Student: The target, a DUF882 domain-containing protein from Campylobacter, has an aspartate on one helix that meets a pair of arginines from our 94-residue minibinder.

The target sequence is: MFKNIYFNNKELSCKCCGVNKIDDNFLALLIDIREHAKIPFIINSAYRCEEHNKAVGGAKNSKHLKGLAVDIAYKDSIELHKIIKSILDFDTLGKSRILIYKSFVHFDYDLATKEPIIKLM

The starting binder is: NEEERREEIRAAREKIIKLLEKALADKEVPEEFKKVYEKLLKLAESGDDKDIKKYEEVEKEFSRAIFNAPPKFRKFARKLLMALEYLIFLRKQQ

The predicted pose of the binder on its target:
């Protein structure tokens, strides 16, 4: 039985082309974070192909292009706190970036990251 | 610079050893984790990081063990696997 009972392929796939190139290690981490958080994660965006990333105004070096990022919706500060706390509980190496938007959190995890951040957008 | 990279590799290896020693002291650790932990500890203590293939094989075994594990062991095991992934990443940057 697969341990990924939380995320279907469609929600992780690029919305323009349906391709899913999410990194396997990132997905495994995301599953463990979701299980630890004990709340549903509503995925607004995960893998994005180059064309879609450009179309939505994404950065040229966006981690969504590498399958290393996810945008997680939150409805209130309680959900936001649970999402952020659960990410930080796993990121002992300081490789995460957390960007807080009005209605969702961008989370990426990349071994190449030099400086971890939490930023209000 | 190259000296900072060598220090980072050494520090990552030492962190892995420290985590493994803590994990193996826990008598409740499932046998399948114990076997993977002991294999990784032997490899890390040897100091021979040049054979990345051995580390990658252990990484795959570890990922499989985590996938089937009871929740109470997964958080610690995930953190240890993330440290191993970082060591592999550092060695591949040459």
């Amino acid at each position: 039985m697969f341990k990924n009972i939380y995320f279907n392929n469609k929600e992780l796939s690029c919305k323009c082309c349906g391709v899913n190139k999410i990194d396997d290690n990132f997905l495994a981490l995301l599953i463990d974070i979701r299980e630890h958080a004990k709340i549903p994660f509503i995925i607004n965006s995960a893998y994005r192909c180059e064309e879609h990333n450009k179309a939505v105004g994404g950065a040229k070096n966006s981690k969504h292009l590498k399958g290393l990022a996810v945008d997680i919706a939150y409805k209130d500060s309680i959900e936001l706190h649970k999402i952020i706390k659960s990410i930080l509980d796993f990121d002992t190496l300081g490789k995460s970036r957390i960007l807080i938007y009005k209605s969702f959190v961008h989370f990426d995890y990349d071994l190449a990251t030099k400086e971890p951040i939490i930023k209000l957008m | 610079n190259e000296e900072e990279r060598r220090e980072e590799i050494r520090a990552a290896r030492e962190k892995i050893i420290k985590l493994l020693e803590k994990a193996l002291a826990d008598k409740e650790v499932p046998e399948e984790f114990k076997k993977v932990y002991e294999k990784l500890l032997k490899l890390a203590e040897s100091g021979d990081d040049k054979d990345i293939k051995k580390y990658e094989e252990v990484e795959k075994e570890f990922s499989r063990a985590i996938f089937n594990a009871p929740p109470k062991f997964r958080k610690f095991a995930r953190k240890l696997l993330m440290a191993l992934e970082y060591l592999i990443f550092l060695r591949k940057q040459q």

Tutor: That is the target's Asp32, and the binder reaches it mainly with its fourth helix. Every structure and binding outcome here comes from computation, not experiment.

Student: Does changing the binder's Phe67 to Trp enhance binding?

Tutor: No, predicted binding is unaltered. Phe67, on the third helix, rests against the target's Phe2 and Lys3. The larger ring also reaches Met1 and Ile31, to no evident benefit, so the starting design remains the current lead.

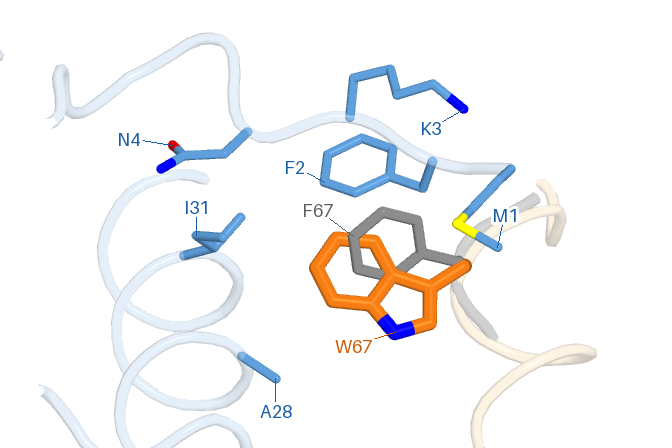
Phe67 to Trp near the target's Met1, Phe2, Lys3 and Ile31, with the old side chain gray, the new one orange and target residues blue. These views use one predicted model apiece and draw its polar contacts as dashes; only those that persist from model to model count as bonds in the text.

Student: True or false: Phe67 to Asp with Phe73 to Tyr would boost affinity.

Tutor: False; predicted affinity stays level. Asp67 touches only Phe2, and neither ring at 73 steadily meets the target. The binder's Arg74 loses its salt bridge to the target's Glu35. Both that bridge and the ring at 67 seem dispensable.

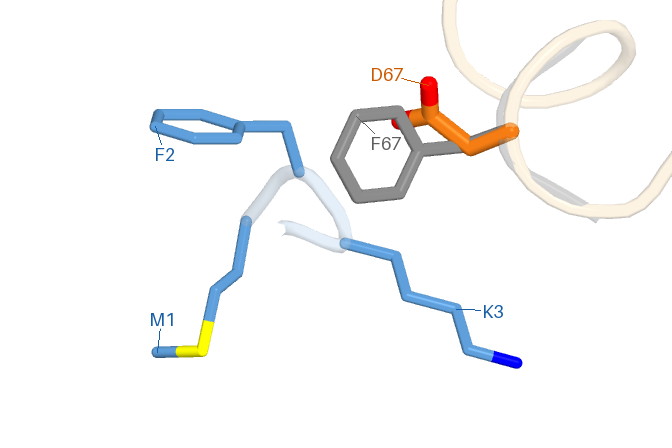
Phe67 to Asp beside the target's Met1, Phe2 and Lys3.

Student: Characterise the outcome of Phe67 to Asp with Arg74 to His.

Tutor: Impaired binding is predicted. Asp67 hydrogen-bonds to the backbone of the target's Met1, while His74 lies against Phe2, giving up arginine's salt bridges to Asp32 and Glu35. Losing that charge pairing may be the cost, though the changes come together.

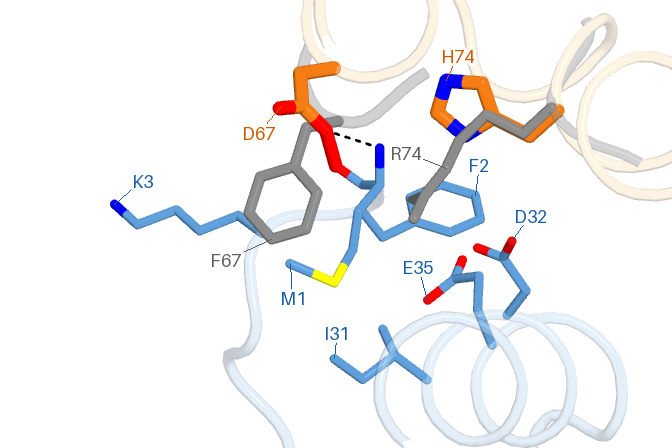
Phe67 to Asp and Arg74 to His, with the target's Met1, Phe2, Asp32 and Glu35.

Student: Weaker or stronger: the binder with Phe89 to Met?

Tutor: Much weaker, by prediction, with no reliable docking. Phe89, late in the fourth helix, covers the target's Leu111 and Ala112. A flexible methionine probably cannot replace a broad, rigid ring on that nonpolar loop.

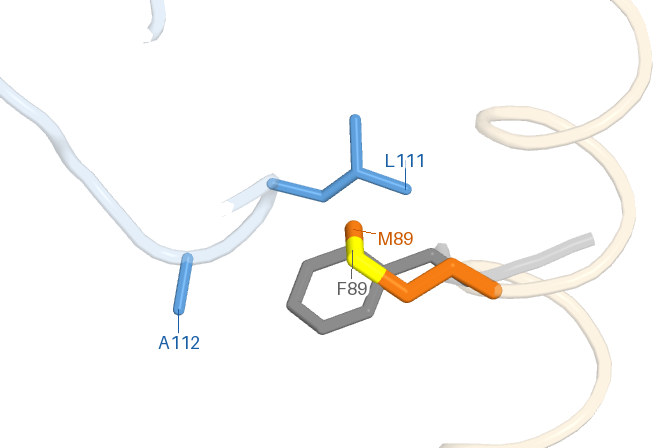
Phe89 to Met beside the target's Leu111 and Ala112.

Student: Estimate whether Phe67 to Asp with Lys75 to Phe improves, impairs or maintains binding.

Tutor: It likely improves it greatly, and this mutant becomes the current lead. Lys75 lies against the target's His36, Asp89 and Phe90, forming a salt bridge with Asp89. Phe75 keeps those neighbours without the bridge, while Asp67 only grazes the target. Nearby, the binder's Pro71 gains contact with Glu35, and its Lys79 shifts from Asp89 and Thr92 to Phe90. I suspect the ring suits its aromatic neighbours, since Asp67 brings no gain in the earlier pairs, but Phe75 is not tested alone.

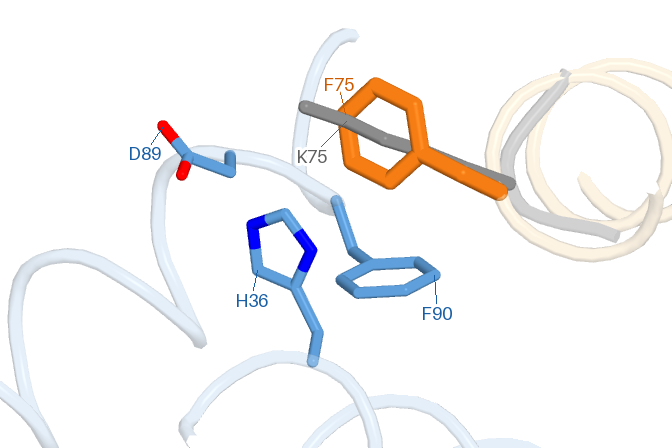
Lys75 to Phe among the target's His36, Asp89 and Phe90.

Student: Does Glu14 to Lys push affinity up or down?

Tutor: Neither direction, the model suggests. This position on the first helix has no lasting target contact with either charge.

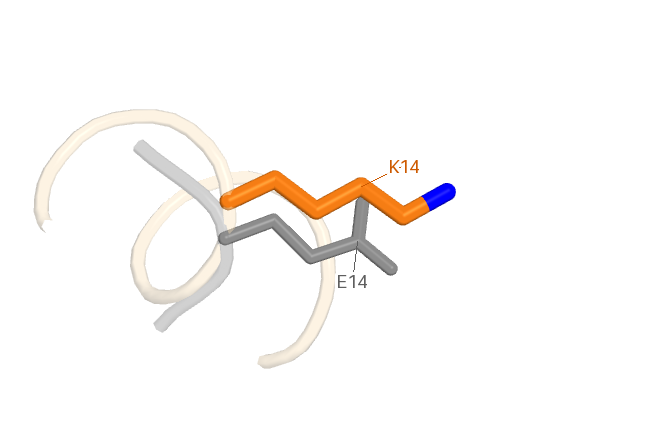
Glu14 to Lys, with no target residue close enough to draw.

Student: Does Arg78 to Asp enhance binding?

Tutor: No, it sharply reduces predicted binding, and the binder finds no dependable position. Arg78, in the fourth helix, lays its long chain against the target's Ala28, Leu29 and Phe90 and pairs with Asp32. Aspartate presumably loses that packing and sets like charges together.

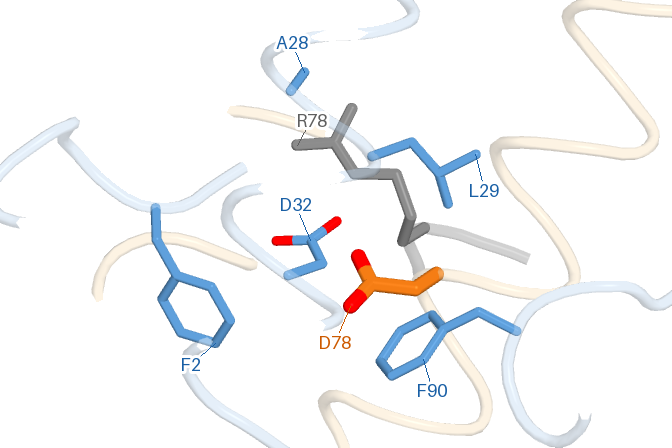
Arg78 to Asp, with the target's Ala28, Leu29, Asp32 and Phe90.

Student: True or false: Phe75 to Trp would boost affinity.

Tutor: False; computed affinity falls steeply. Trp75 keeps the target's Phe90 but loses His36 and Asp89, and the binder's Arg78 leaves Leu29. Arg74 regains its bridge to Glu35, without rescue. The larger ring may simply not fit.

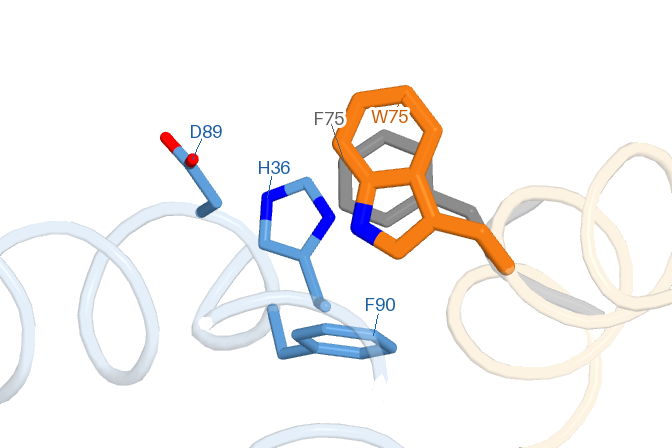
Phe75 to Trp beside the target's His36, Asp89 and Phe90.

Student: Characterise the outcome of Glu59 to Arg with Phe75 to Ile.

Tutor: Heavily impaired binding is predicted. Glu59, on the third helix, only brushes the target's Asn25, and Arg59 makes no steady contact. Ile75 keeps His36 and Phe90 but loses Asp89, and the binder's Met82 comes off Phe90, though some polar contacts form elsewhere. A branched side chain probably substitutes poorly for the flat ring, but Arg59 could contribute.

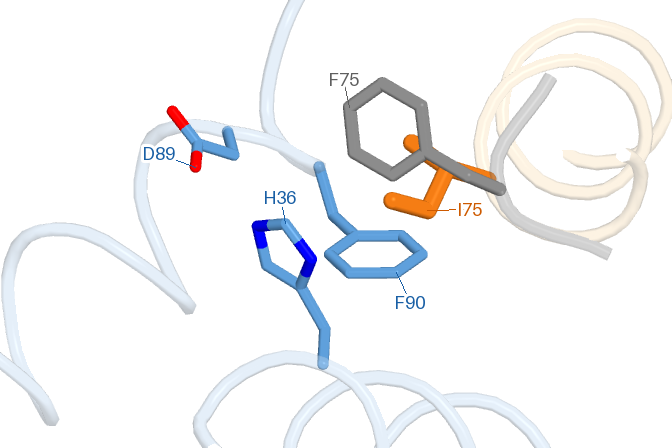
Phe75 to Ile beside the target's His36, Asp89 and Phe90.

Student: Weaker or stronger with Arg74 to Gln?

Tutor: Far weaker in the model, which cannot place the binder with confidence. Arg74 both leans on the target's Asp32 and forms a salt bridge with it. Shorter, neutral glutamine cannot make that bridge, which may be part of the reason.

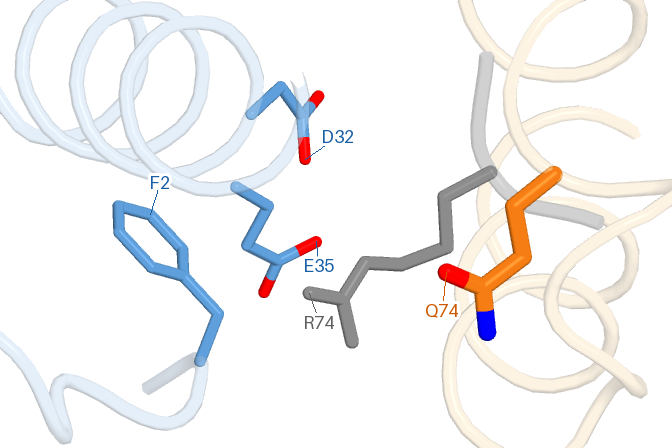
Arg74 to Gln near the target's Phe2, Asp32 and Glu35.

Student: Estimate the effect of Phe75 to Lys with Met82 to Ile.

Tutor: It likely impairs binding severely; no convincing complex emerges. Position 75 gives up its ring, and Met82, in the middle of the fourth helix, normally nestles among the target's Leu29, Phe90 and Tyr109. The starting design docks with Lys75, so isoleucine's branching near the backbone is a suspect, but the blame cannot be divided.

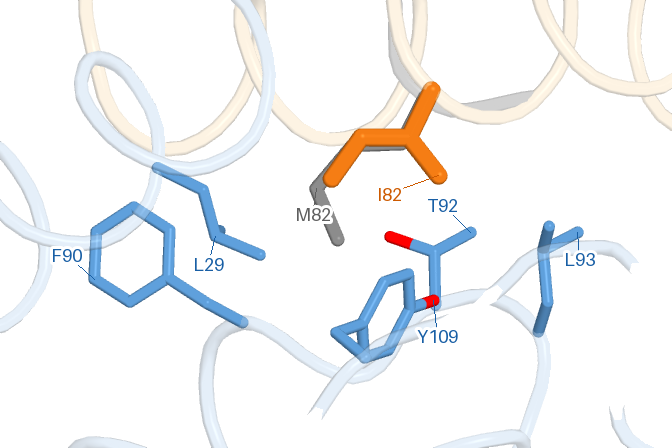
Met82 to Ile among the target's Leu29, Phe90, Leu93 and Tyr109.

Student: What is your opinion on Arg78 to Gly with Phe89 to His: affinity up or down?

Tutor: Far down, by prediction, again without a trustworthy placement. Glycine removes the side chain that pairs with the target's Asp32 and can loosen a helix. Histidine offers Leu111 and Ala112 a smaller, more polar ring. Either could be responsible.

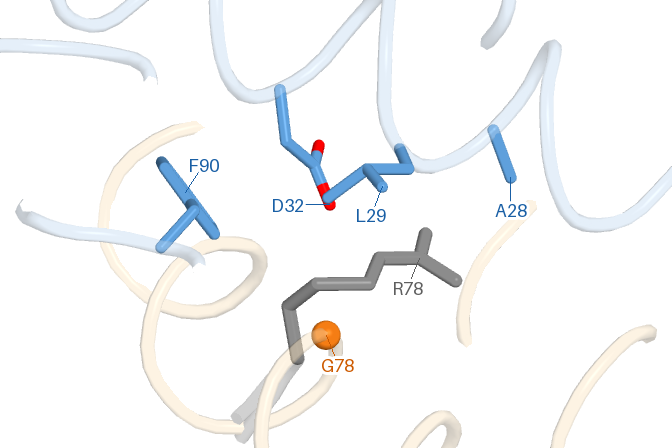
Arg78 to Gly, with the target's Ala28, Leu29, Asp32 and Phe90.

Student: Does Leu81 to Phe enhance binding?

Tutor: Yes, it enhances predicted binding, and this mutant is now the current lead. Leu81, on the fourth helix, has no steady target contact, whereas Phe81 reaches the target's Asn25. The longer, flat side chain may extend the interface by lying against that amide.

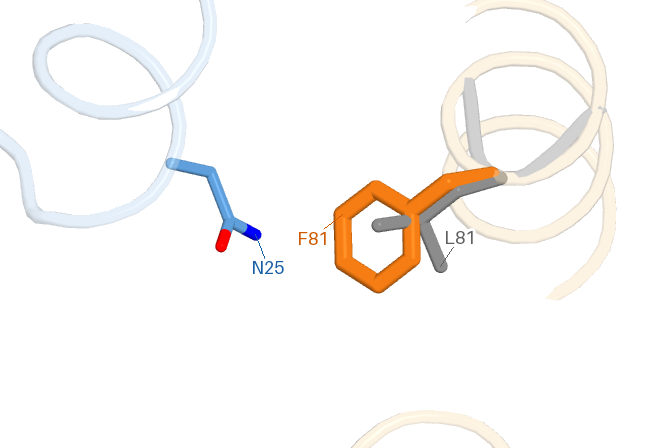
Leu81 to Phe beside the target's Asn25.

Student: True or false: Met82 to Leu with Phe89 to Met would boost affinity.

Tutor: False; modelled affinity goes down. Leu82 keeps the target's Leu29, Phe90 and Tyr109, but Met89 holds Leu111 and loses Ala112. The binder's Phe81 and Glu85 also stop packing against Asn25. Met89 is the likelier cause, given its earlier result alone.

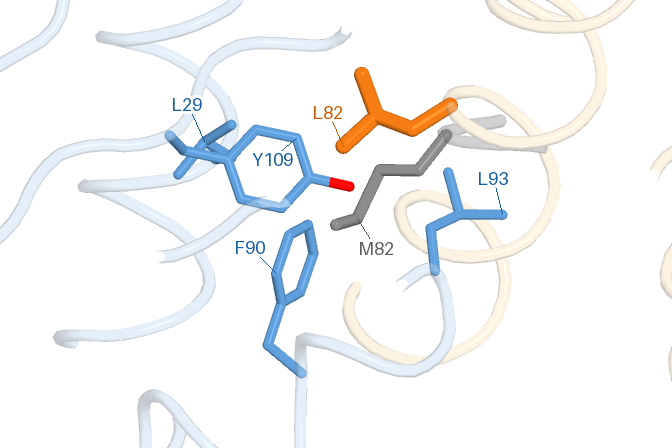
Met82 to Leu among the target's Leu29, Phe90, Leu93 and Tyr109.

Student: Characterise the outcome of Glu85 to Met.

Tutor: Unchanged binding is predicted. Glu85 hydrogen-bonds to the target's Asn25 and rests against it and Leu111; methionine merely skims them. The binder's Phe81 leaves Asn25 too, so that contact may not fully explain its benefit. Meanwhile the binder's Phe75 gains Asp32 and Ile33, and its Lys15 bonds to the backbone of Thr92, perhaps compensating.

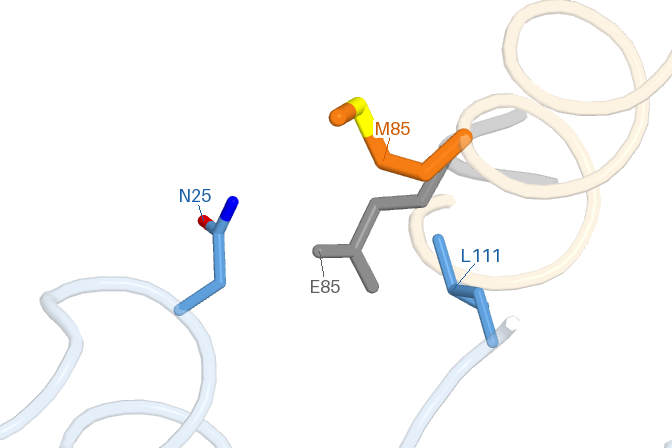
Glu85 to Met beside the target's Asn25 and Leu111.

Student: Weaker or stronger with Arg74 to His?

Tutor: Neither, according to the prediction. His74 loses the salt bridge and hardly reaches the target's Asp32, while the binder's Phe75 and Lys15 make the same gains as in the previous mutant. So the bridge is not always essential. Phe81 may make this background more forgiving, but the contacts do not explain why histidine is tolerated here when earlier replacements fare badly.

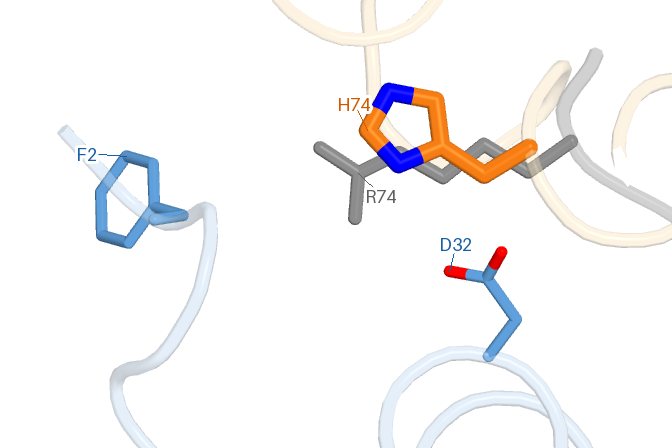
Arg74 to His near the target's Phe2 and Asp32.

Student: Estimate whether Met82 to Leu alone improves, impairs or maintains binding.

Tutor: It likely maintains it. Leucine keeps the target's Leu29 and Tyr109 and loses Phe90, apparently filling the space well enough. That further implicates Met89 in the earlier pair.

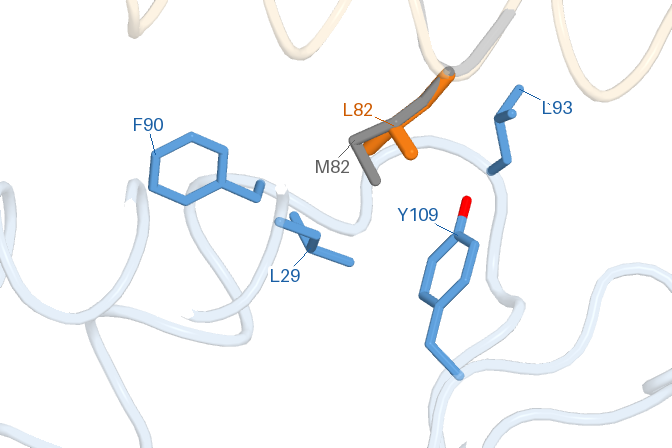
Met82 to Leu, with the target's Leu29, Phe90, Leu93 and Tyr109.

Student: Which design is best overall?

Tutor: The one carrying Phe67 to Asp, Lys75 to Phe and Leu81 to Phe. Its interface is confidently modelled, and it is predicted to bind far better than the start.

Its sequence is: NEEERREEIRAAREKIIKLLEKALADKEVPEEFKKVYEKLLKLAESGDDKDIKKYEEVEKEFSRAIDNAPPKFRFFARKLFMALEYLIFLRKQQ

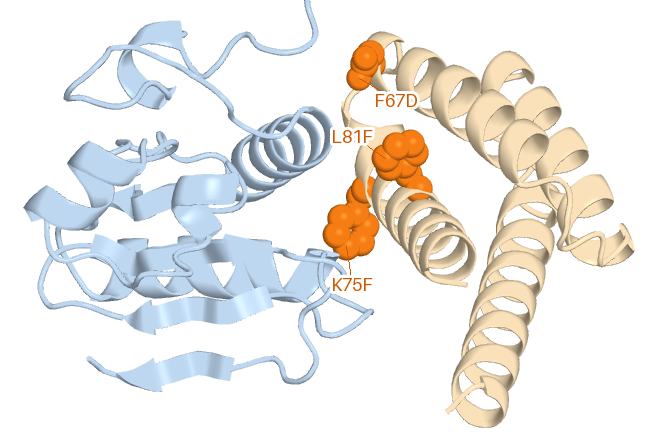
The final complex, with the target pale blue, the binder pale orange and the side chains that differ from the start as orange spheres.

Student: What does this target want from a binder?

Tutor: The predictions favor a helix combining well-fitted nonpolar side chains with positive charge at the target's Asp32. Binder position 78 wants arginine, for both packing and charge; at 74 arginine is the safest choice, with histidine tolerated only in the final background. They favor phenylalanine at 75 against His36 and Phe90, at 81 near Asn25, and at 89 over Leu111 and Ala112. Position 82 takes methionine or leucine against Leu29 and Tyr109. Tyr86 lies against Leu93, Lys95 and Leu111, but its preferences are untested. Positions 14, 67, 73 and 85 look forgiving.

Avoid aspartate at 78, glutamine at 74, tryptophan at 75 and methionine at 89. Isoleucine at 75 or 82, glycine at 78 and histidine at 89 are also suspect, though each appears only alongside another change.